# Designing a nanobody against D-aminoacyl-tRNA deacylase

The target was D-aminoacyl-tRNA deacylase.

Target sequence: MRAVIQRVRAAKVTVLDELVSSIGPGLCVLVGIKCSDTTTDVEYLVRKILALRLFEDEGKRWQKSVKDLQLDILCVSQFTLYHRLKGNKPDFSAAMKGEDANQLYNHFLDRLRQSYDASKIQDGKFGAYMQVHIENDGPVTIELESPQPKHSEECVDK

Starting nanobody, numbered sequentially rather than by an antibody scheme: QVQLVESGGGLVQAGGSLRLSCAASGFTSSILQGHWYRQAPGKEREWVAAINFATGSTHYADSVKGRFTISRDNAKNTVYLQMNSLKPEDTAVYYCNVKAADLLRPVEEYWGQGTQVTVSA

Here is the predicted structure of the unmutated complex.
Amino acid sequence: MRAVIQRVRAAKVTVLDELVSSIGPGLCVLVGIKCSDTTTDVEYLVRKILALRLFEDEGKRWQKSVKDLQLDILCVSQFTLYHRLKGNKPDFSAAMKGEDANQLYNHFLDRLRQSYDASKIQDGKFGAYMQVHIENDGPVTIELESPQPKHSEECVDK
Amino acid sequence: QVQLVESGGGLVQAGGSLRLSCAASGFTSSILQGHWYRQAPGKEREWVAAINFATGSTHYADSVKGRFTISRDNAKNTVYLQMNSLKPEDTAVYYCNVKAADLLRPVEEYWGQGTQVTVSA
């Protein structure tokens, strides 16, 4: 399970020019789900997103987490984080598909809400074509991947 | 002036039902999220349920899953909480919370004054 975490001054999602979600200062988190991901991968990302010290305290960088400052988090599902590049056309066969991906993504959001504050967690519209507006503050961008099993796992849907 | 007015609280027997309403007025922006919180005497306020007004997506605390249903009416700027199979431990003041924004204005958060729900054995 992968995440791209950006520290933001503001972020929002629109679909067909309709506002779906909006946050001020906090984190915008793009989440990719691998075909083999489970709830164990969810727990890893939830813990890291809430604990990473990406904010200042009294002018000192890297001191406070989003949870310490009680700031908002906007999550957006992003299957393209699980890409394979042989040529210029990306292959996304490693991404979890359809309803299974939606269920695990919703479980991830539920776990964030339970571990933090449900009023501070916003999301996009799963599977929709979205405009994601990101005002990165810094910039600060962090890539995460949950621990991977030692054995290769091949995704069966091609 | 933005106002949130909760209604529908009261006294009910265990196993009974209540429907809470939260009418929001004075907005120049759109409601993005509606929430219900509750606070029992001597306890901290706890989150109960959430709804996204644009998508209709809903989320619940484990303690109320399968018993409570959050809904909204976008035209009326109203959030609802249908509470079924009520238990004495559901006794609390219930608070409406909304987050509102538009494309140009930052997100703002508003709280209602609360409505009492009392569930007798």

All structures and binding effects described here were inferred by computation, and none was observed experimentally.

## CDR1 and CDR3 contacts

The first design changed histidine 35 to phenylalanine in CDR1, and in silico its affinity was on par with the starting nanobody, which remained the running best. Either ring rested against the target's Ser119, suggesting that this contact did not need histidine's polar nitrogens.

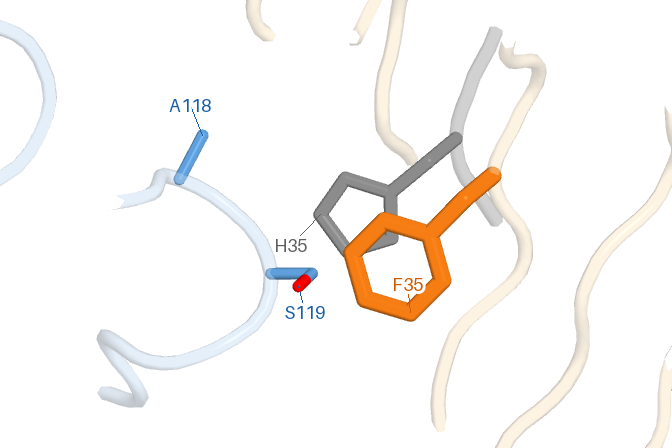
Histidine 35 to phenylalanine near target Ala118 and Ser119, with the old side chain gray, the new one orange and target residues blue. Each close-up shows one of several predicted models, with close polar atoms joined by dashes; the discussion ignores those that don't recur across predictions.

Changing leucine 103 to histidine in CDR3 gave a design that ranked about equally for predicted binding, and it was not kept. Histidine preserved both the backbone hydrogen bond to target Lys12 and the packing on Leu19. It also bonded to the backbone of target Asp17, without evident benefit.

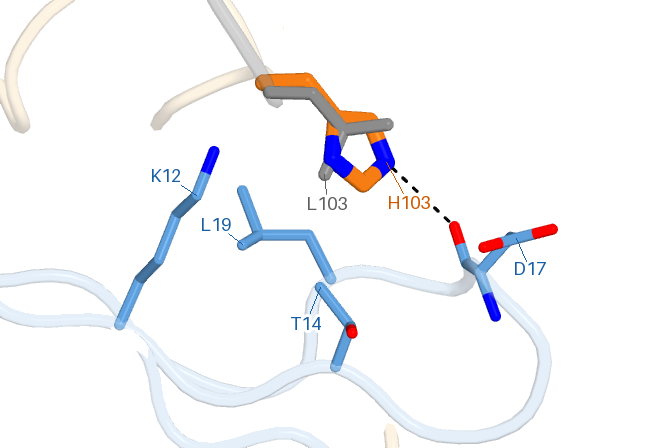
Leucine 103 to histidine, with target Lys12, Thr14, Asp17 and Leu19.

The next design combined lysine 99 to glycine, aspartate 102 to valine and leucine 103 to aspartate, which, per the model, probably impaired recognition of the target. The binder's Lys99 had formed a salt bridge with target Asp72 and a hydrogen bond to the Ser119 backbone. Glycine made neither, Val102 found no steady partner, Asp103 only grazed the target, and the pose shifted. Losing the salt bridge was a plausible cause, though no change was isolated.

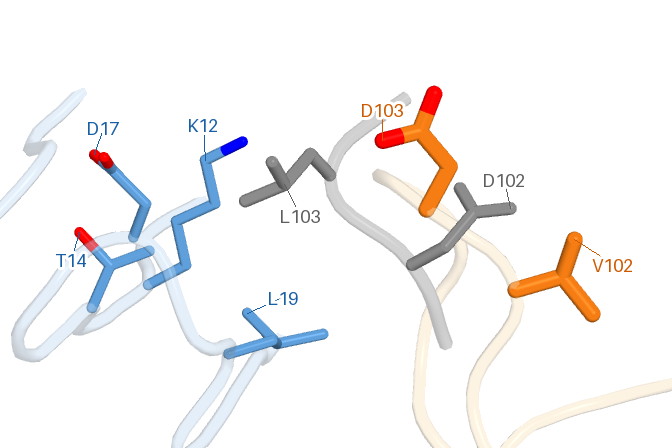
Leucine 103 to aspartate and aspartate 102 to valine, with target Lys12, Thr14, Asp17 and Leu19.

With threonine 55 to tyrosine in CDR2, plus lysine 99 to phenylalanine and valine 107 to alanine in CDR3, the binder was predicted to lose much of its affinity. It could not be placed reliably on the target. Thr55 had touched target Lys125, and Val107 had covered target Ser22 and Ile23. Alanine offered less surface for such packing, and phenylalanine had no charge to pair with target Asp72.

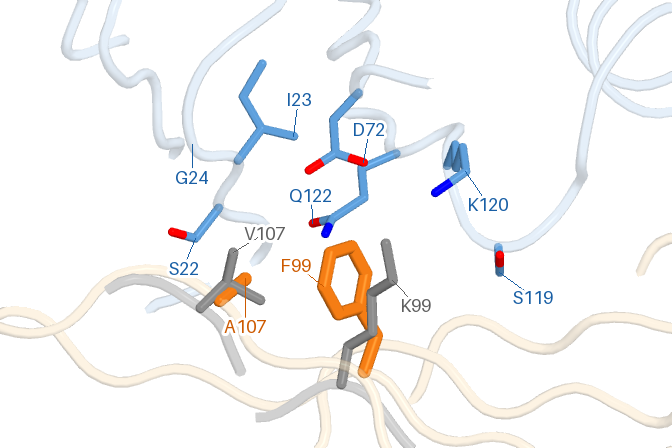
Lysine 99 to phenylalanine and valine 107 to alanine, with target Ser22, Ile23, Asp72 and Ser119.

Changing alanine 101 to valine in CDR3 lowered the computed affinity. Alanine had brushed target Leu19 and Ser22, whereas valine packed on Leu19. However, the binder's Leu103 lost its backbone bond to target Lys12, and Val107 left target Ile23. The branched side chain may have gained its contact by displacing the rest of the loop.

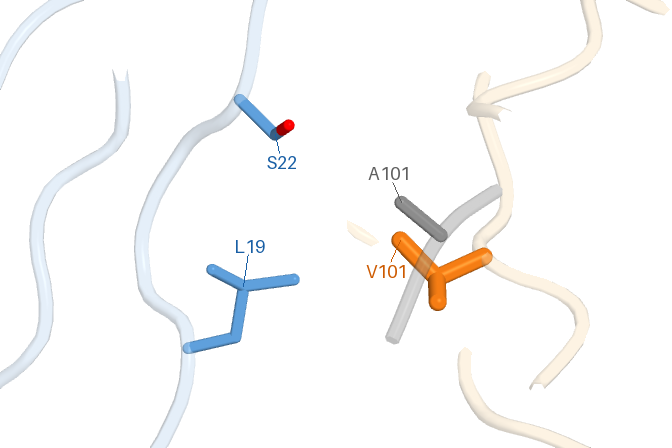
Alanine 101 to valine, with target Leu19 and Ser22.

A design carrying glutamine 33 to aspartate, lysine 99 to glutamine and aspartate 102 to valine engaged the target far less strongly in the model than the running best did. No dependable pose emerged. In CDR1, Gln33 had bonded to the backbone of target Ile121 and lain against Gln122. Aspartate was shorter and lacked the amide hydrogens to donate, while Gln99 could not form a salt bridge. Either might have mattered.

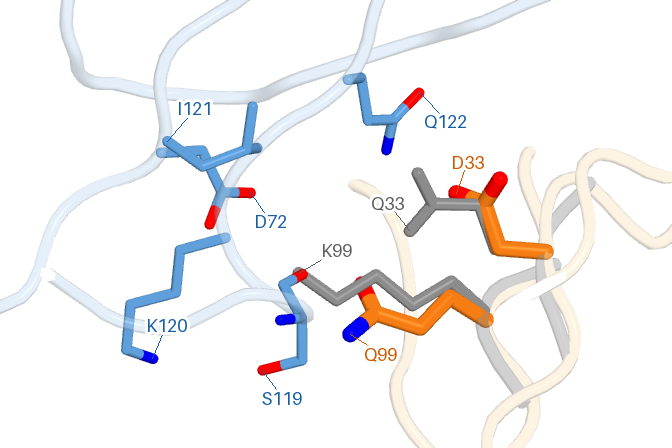
Lysine 99 to glutamine and glutamine 33 to aspartate, laid onto the earlier design's pose, with target Asp72, Ser119, Ile121 and Gln122.

After leucine 32 to tyrosine, alanine 101 to tyrosine and aspartate 102 to alanine, in silico affinity declined sharply, again leaving the pose uncertain. The CDR1 residue Leu32 had packed on target Leu19, Ser21 and Ser22, and Ala101 lay near the same strand. Two large rings may have crowded this surface, although the loss of Asp102 could also have contributed.

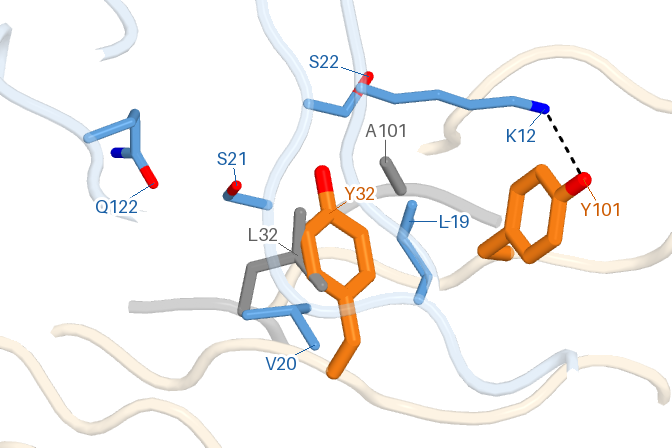
Leucine 32 to tyrosine and alanine 101 to tyrosine, with target Leu19, Val20, Ser21 and Ser22.

Changing lysine 99 to arginine gave a design that ranked higher for predicted binding and became the running best. Arginine retained the salt bridge to target Asp72 and the backbone bond and packing at Ser119. Elsewhere, the binder's Gln33 gained a hydrogen bond to target Gln122, and Glu109 gained one to target Ser119. The broad guanidinium group may have held the same partners in a geometry that better suited neighboring residues.

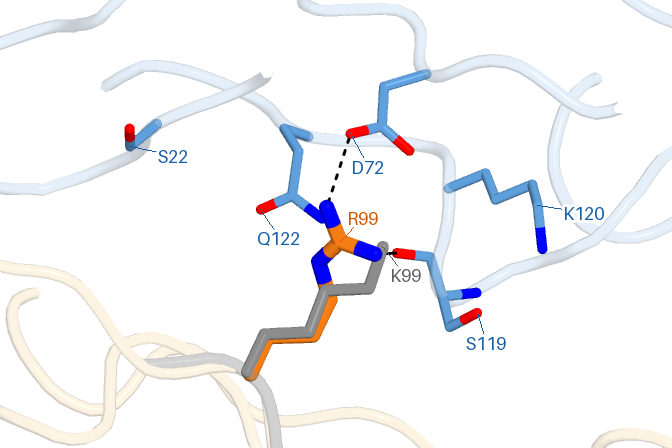
Lysine 99 to arginine, with target Asp72, Ser119 and Gln122.

## CDR1 and the target strands

On this Arg99 background, the model indicated that leucine 32 to alanine probably impaired recognition. The packing on target Leu19, Ser21 and Ser22 disappeared, presumably because a methyl group could not reach the strand.

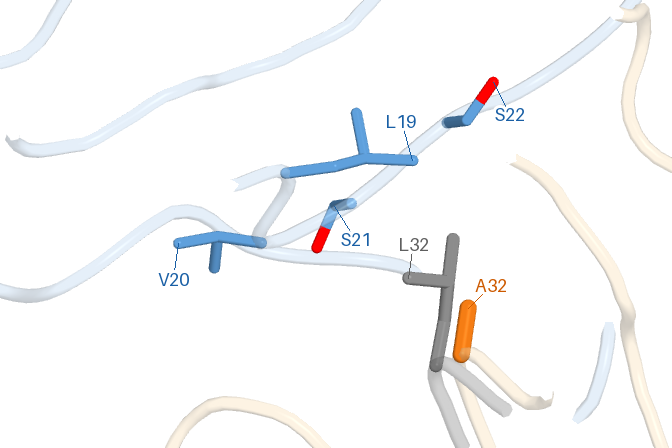
Leucine 32 to alanine, with target Leu19, Val20, Ser21 and Ser22.

With glutamine 33 to arginine, the binder was expected to lose affinity. Arginine still lay against target Gln122 but no longer hydrogen-bonded to it. The framework's Tyr37 also lost its bond to the backbone of target Ser119, and Trp47 came away from target Arg113, suggesting that the longer, charged side chain disturbed the wider fit.

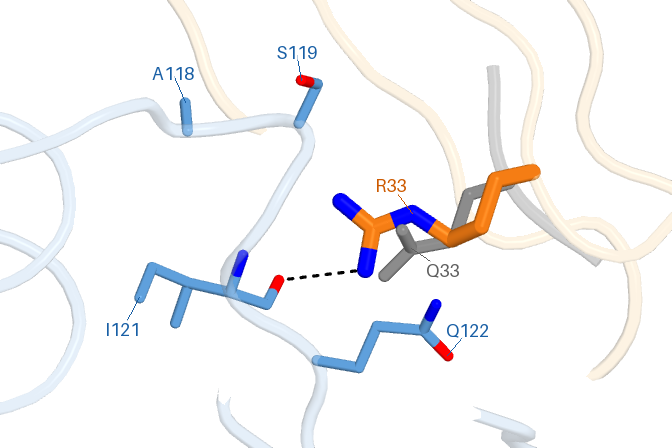
Glutamine 33 to arginine, with target Ala118, Ser119, Ile121 and Gln122.

Changing leucine 32 to valine neither raised nor lowered the computed affinity appreciably, so leucine stayed. Valine gave up target Ser22 but still packed on Leu19 and Ser21, apparently preserving enough of the contact that alanine had lost.

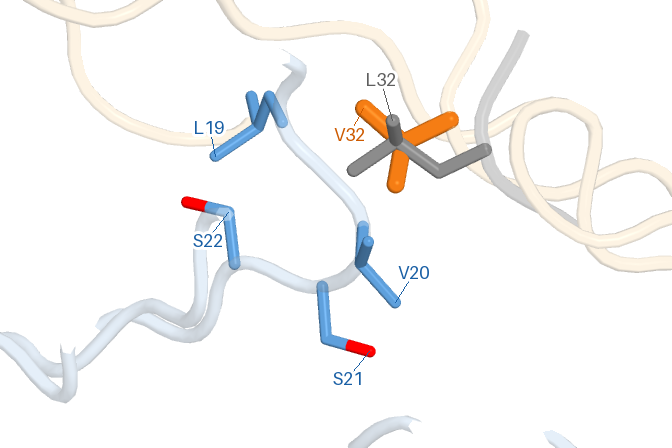
Leucine 32 to valine, with target Leu19, Val20, Ser21 and Ser22.

The design combining leucine 32 to asparagine, histidine 35 to threonine and leucine 103 to aspartate engaged the target far more strongly in the model, and it became the running best. Asn32 exchanged packing for a hydrogen bond to the backbone of target Val20, a natural role for an amide beside a strand. Thr35 still touched target Ser119, and Asp103 kept the backbone bond to target Lys12 while releasing Leu19.

The binder's Gln33 and Trp47 also gained bonds to the backbones of target Ala118 and Arg113, respectively, suggesting a closer fit along that helical surface. No single change could be credited, and Asp103 had already appeared in a design predicted to bind less well.

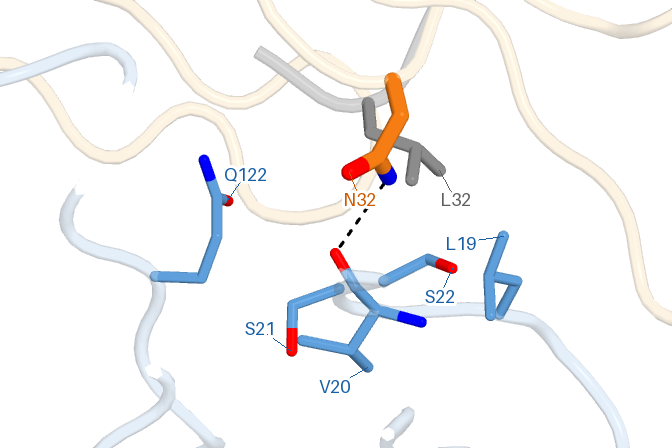
Leucine 32 to asparagine, with target Leu19, Val20, Ser21 and Ser22.

## Polar contacts of CDR3 and CDR1

When that design received arginine 99 to glutamate, aspartate 102 to isoleucine and aspartate 103 to serine, its in silico affinity fell steeply and no credible pose remained. Glutamate replaced the partner of target Asp72 with a like charge, making repulsion a likely contributor. Asp102 had only skimmed target Leu19, and Asp103 had bonded through its backbone, but changes there could have reshaped the loop.

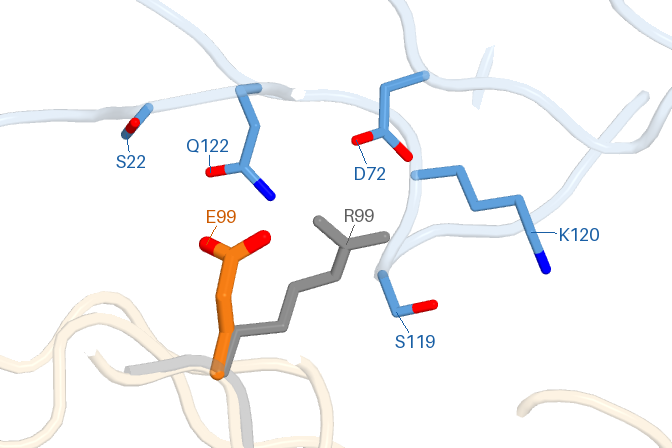
Arginine 99 to glutamate, laid onto the earlier design's pose, with target Asp72, Ser119 and Gln122.

Together, asparagine 32 to glycine, glutamine 33 to lysine and threonine 55 to valine ranked below the running best for predicted binding. Lys33 kept glutamine's bonds to target Ala118 and Gln122 and added one to the Ile121 backbone, while Val55 settled against target Val20. Yet Gly32 lost the bond to Val20, and the binder's Asp103 lost its bond to target Lys12. These losses may have outweighed the additions.

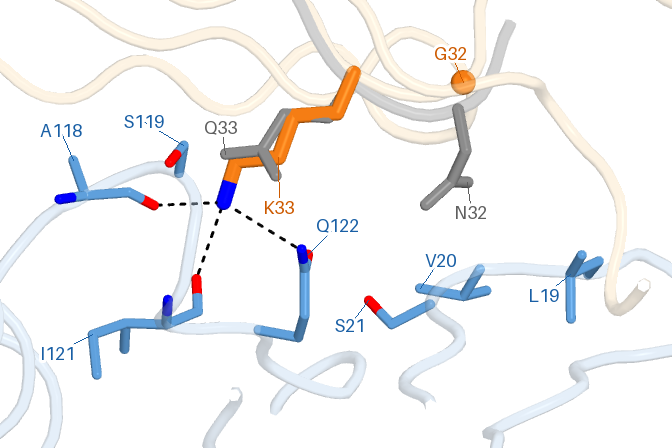
Glutamine 33 to lysine and asparagine 32 to glycine, with target Val20, Ala118, Ile121 and Gln122.

Per the model, asparagine 32 to arginine probably weakened recognition. Arginine lay against target Leu19 but made no bond to the Val20 backbone. This single change suggested that the short amide was better matched to the strand than a long, flexible side chain.

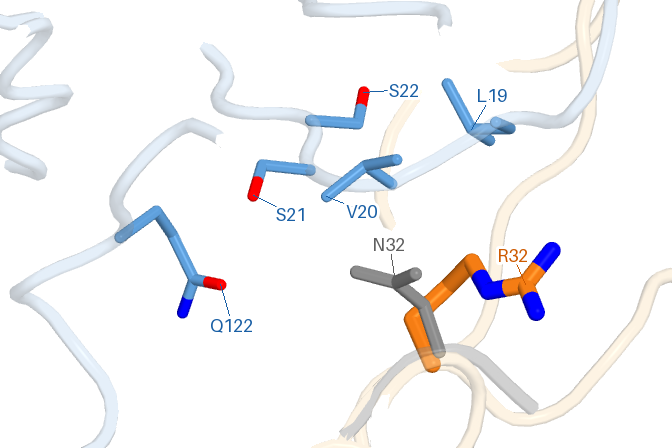
Asparagine 32 to arginine, with target Leu19, Val20, Ser21 and Ser22.

## The interface as a whole

The best design overall carried Asn32, Thr35, Arg99 and Asp103. It was predicted to bind far better than the starting nanobody, with a confidently modelled interface.

Final sequence: QVQLVESGGGLVQAGGSLRLSCAASGFTSSINQGTWYRQAPGKEREWVAAINFATGSTHYADSVKGRFTISRDNAKNTVYLQMNSLKPEDTAVYYCNVRAADDLRPVEEYWGQGTQVTVSA

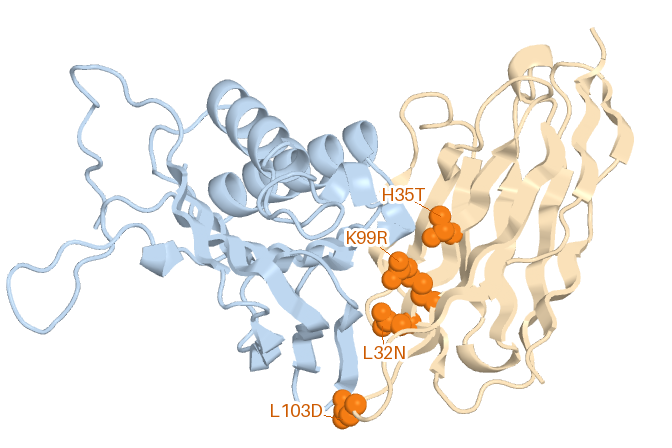
The final complex, with the target pale blue, the binder pale orange and side chains that differ from the start as orange spheres.

The predictions favored a positive side chain at binder position 99, facing target Asp72 and Ser119, with arginine preferred to lysine. Every design without that charge fared worse, although each carried other changes too. Position 32 seemed to need contact with the target strand from Leu19 to Ser22: leucine and valine supplied packing, while the best design used asparagine to bond to the Val20 backbone. Glutamine suited position 33, beside target Ala118 and Gln122. Positions 35 and 103 accepted more varied side chains, with 103 holding target Lys12 through its backbone.

Around these positions, the binder's Asn52 bonded to target Val20, Val107 packed on target Ile23, and Tyr37, Trp47 and His59 met the target surface from Arg113 to Ser119. The framework's Lys65 paired with target Asp110. Of these, only Val107 was varied, and never alone, so their importance was inferred from the structure.

The predictions argued against removing or reversing the charge at 99, adding bulk at 101, placing arginine at 32 or 33, and shrinking 32 until it no longer reached the strand.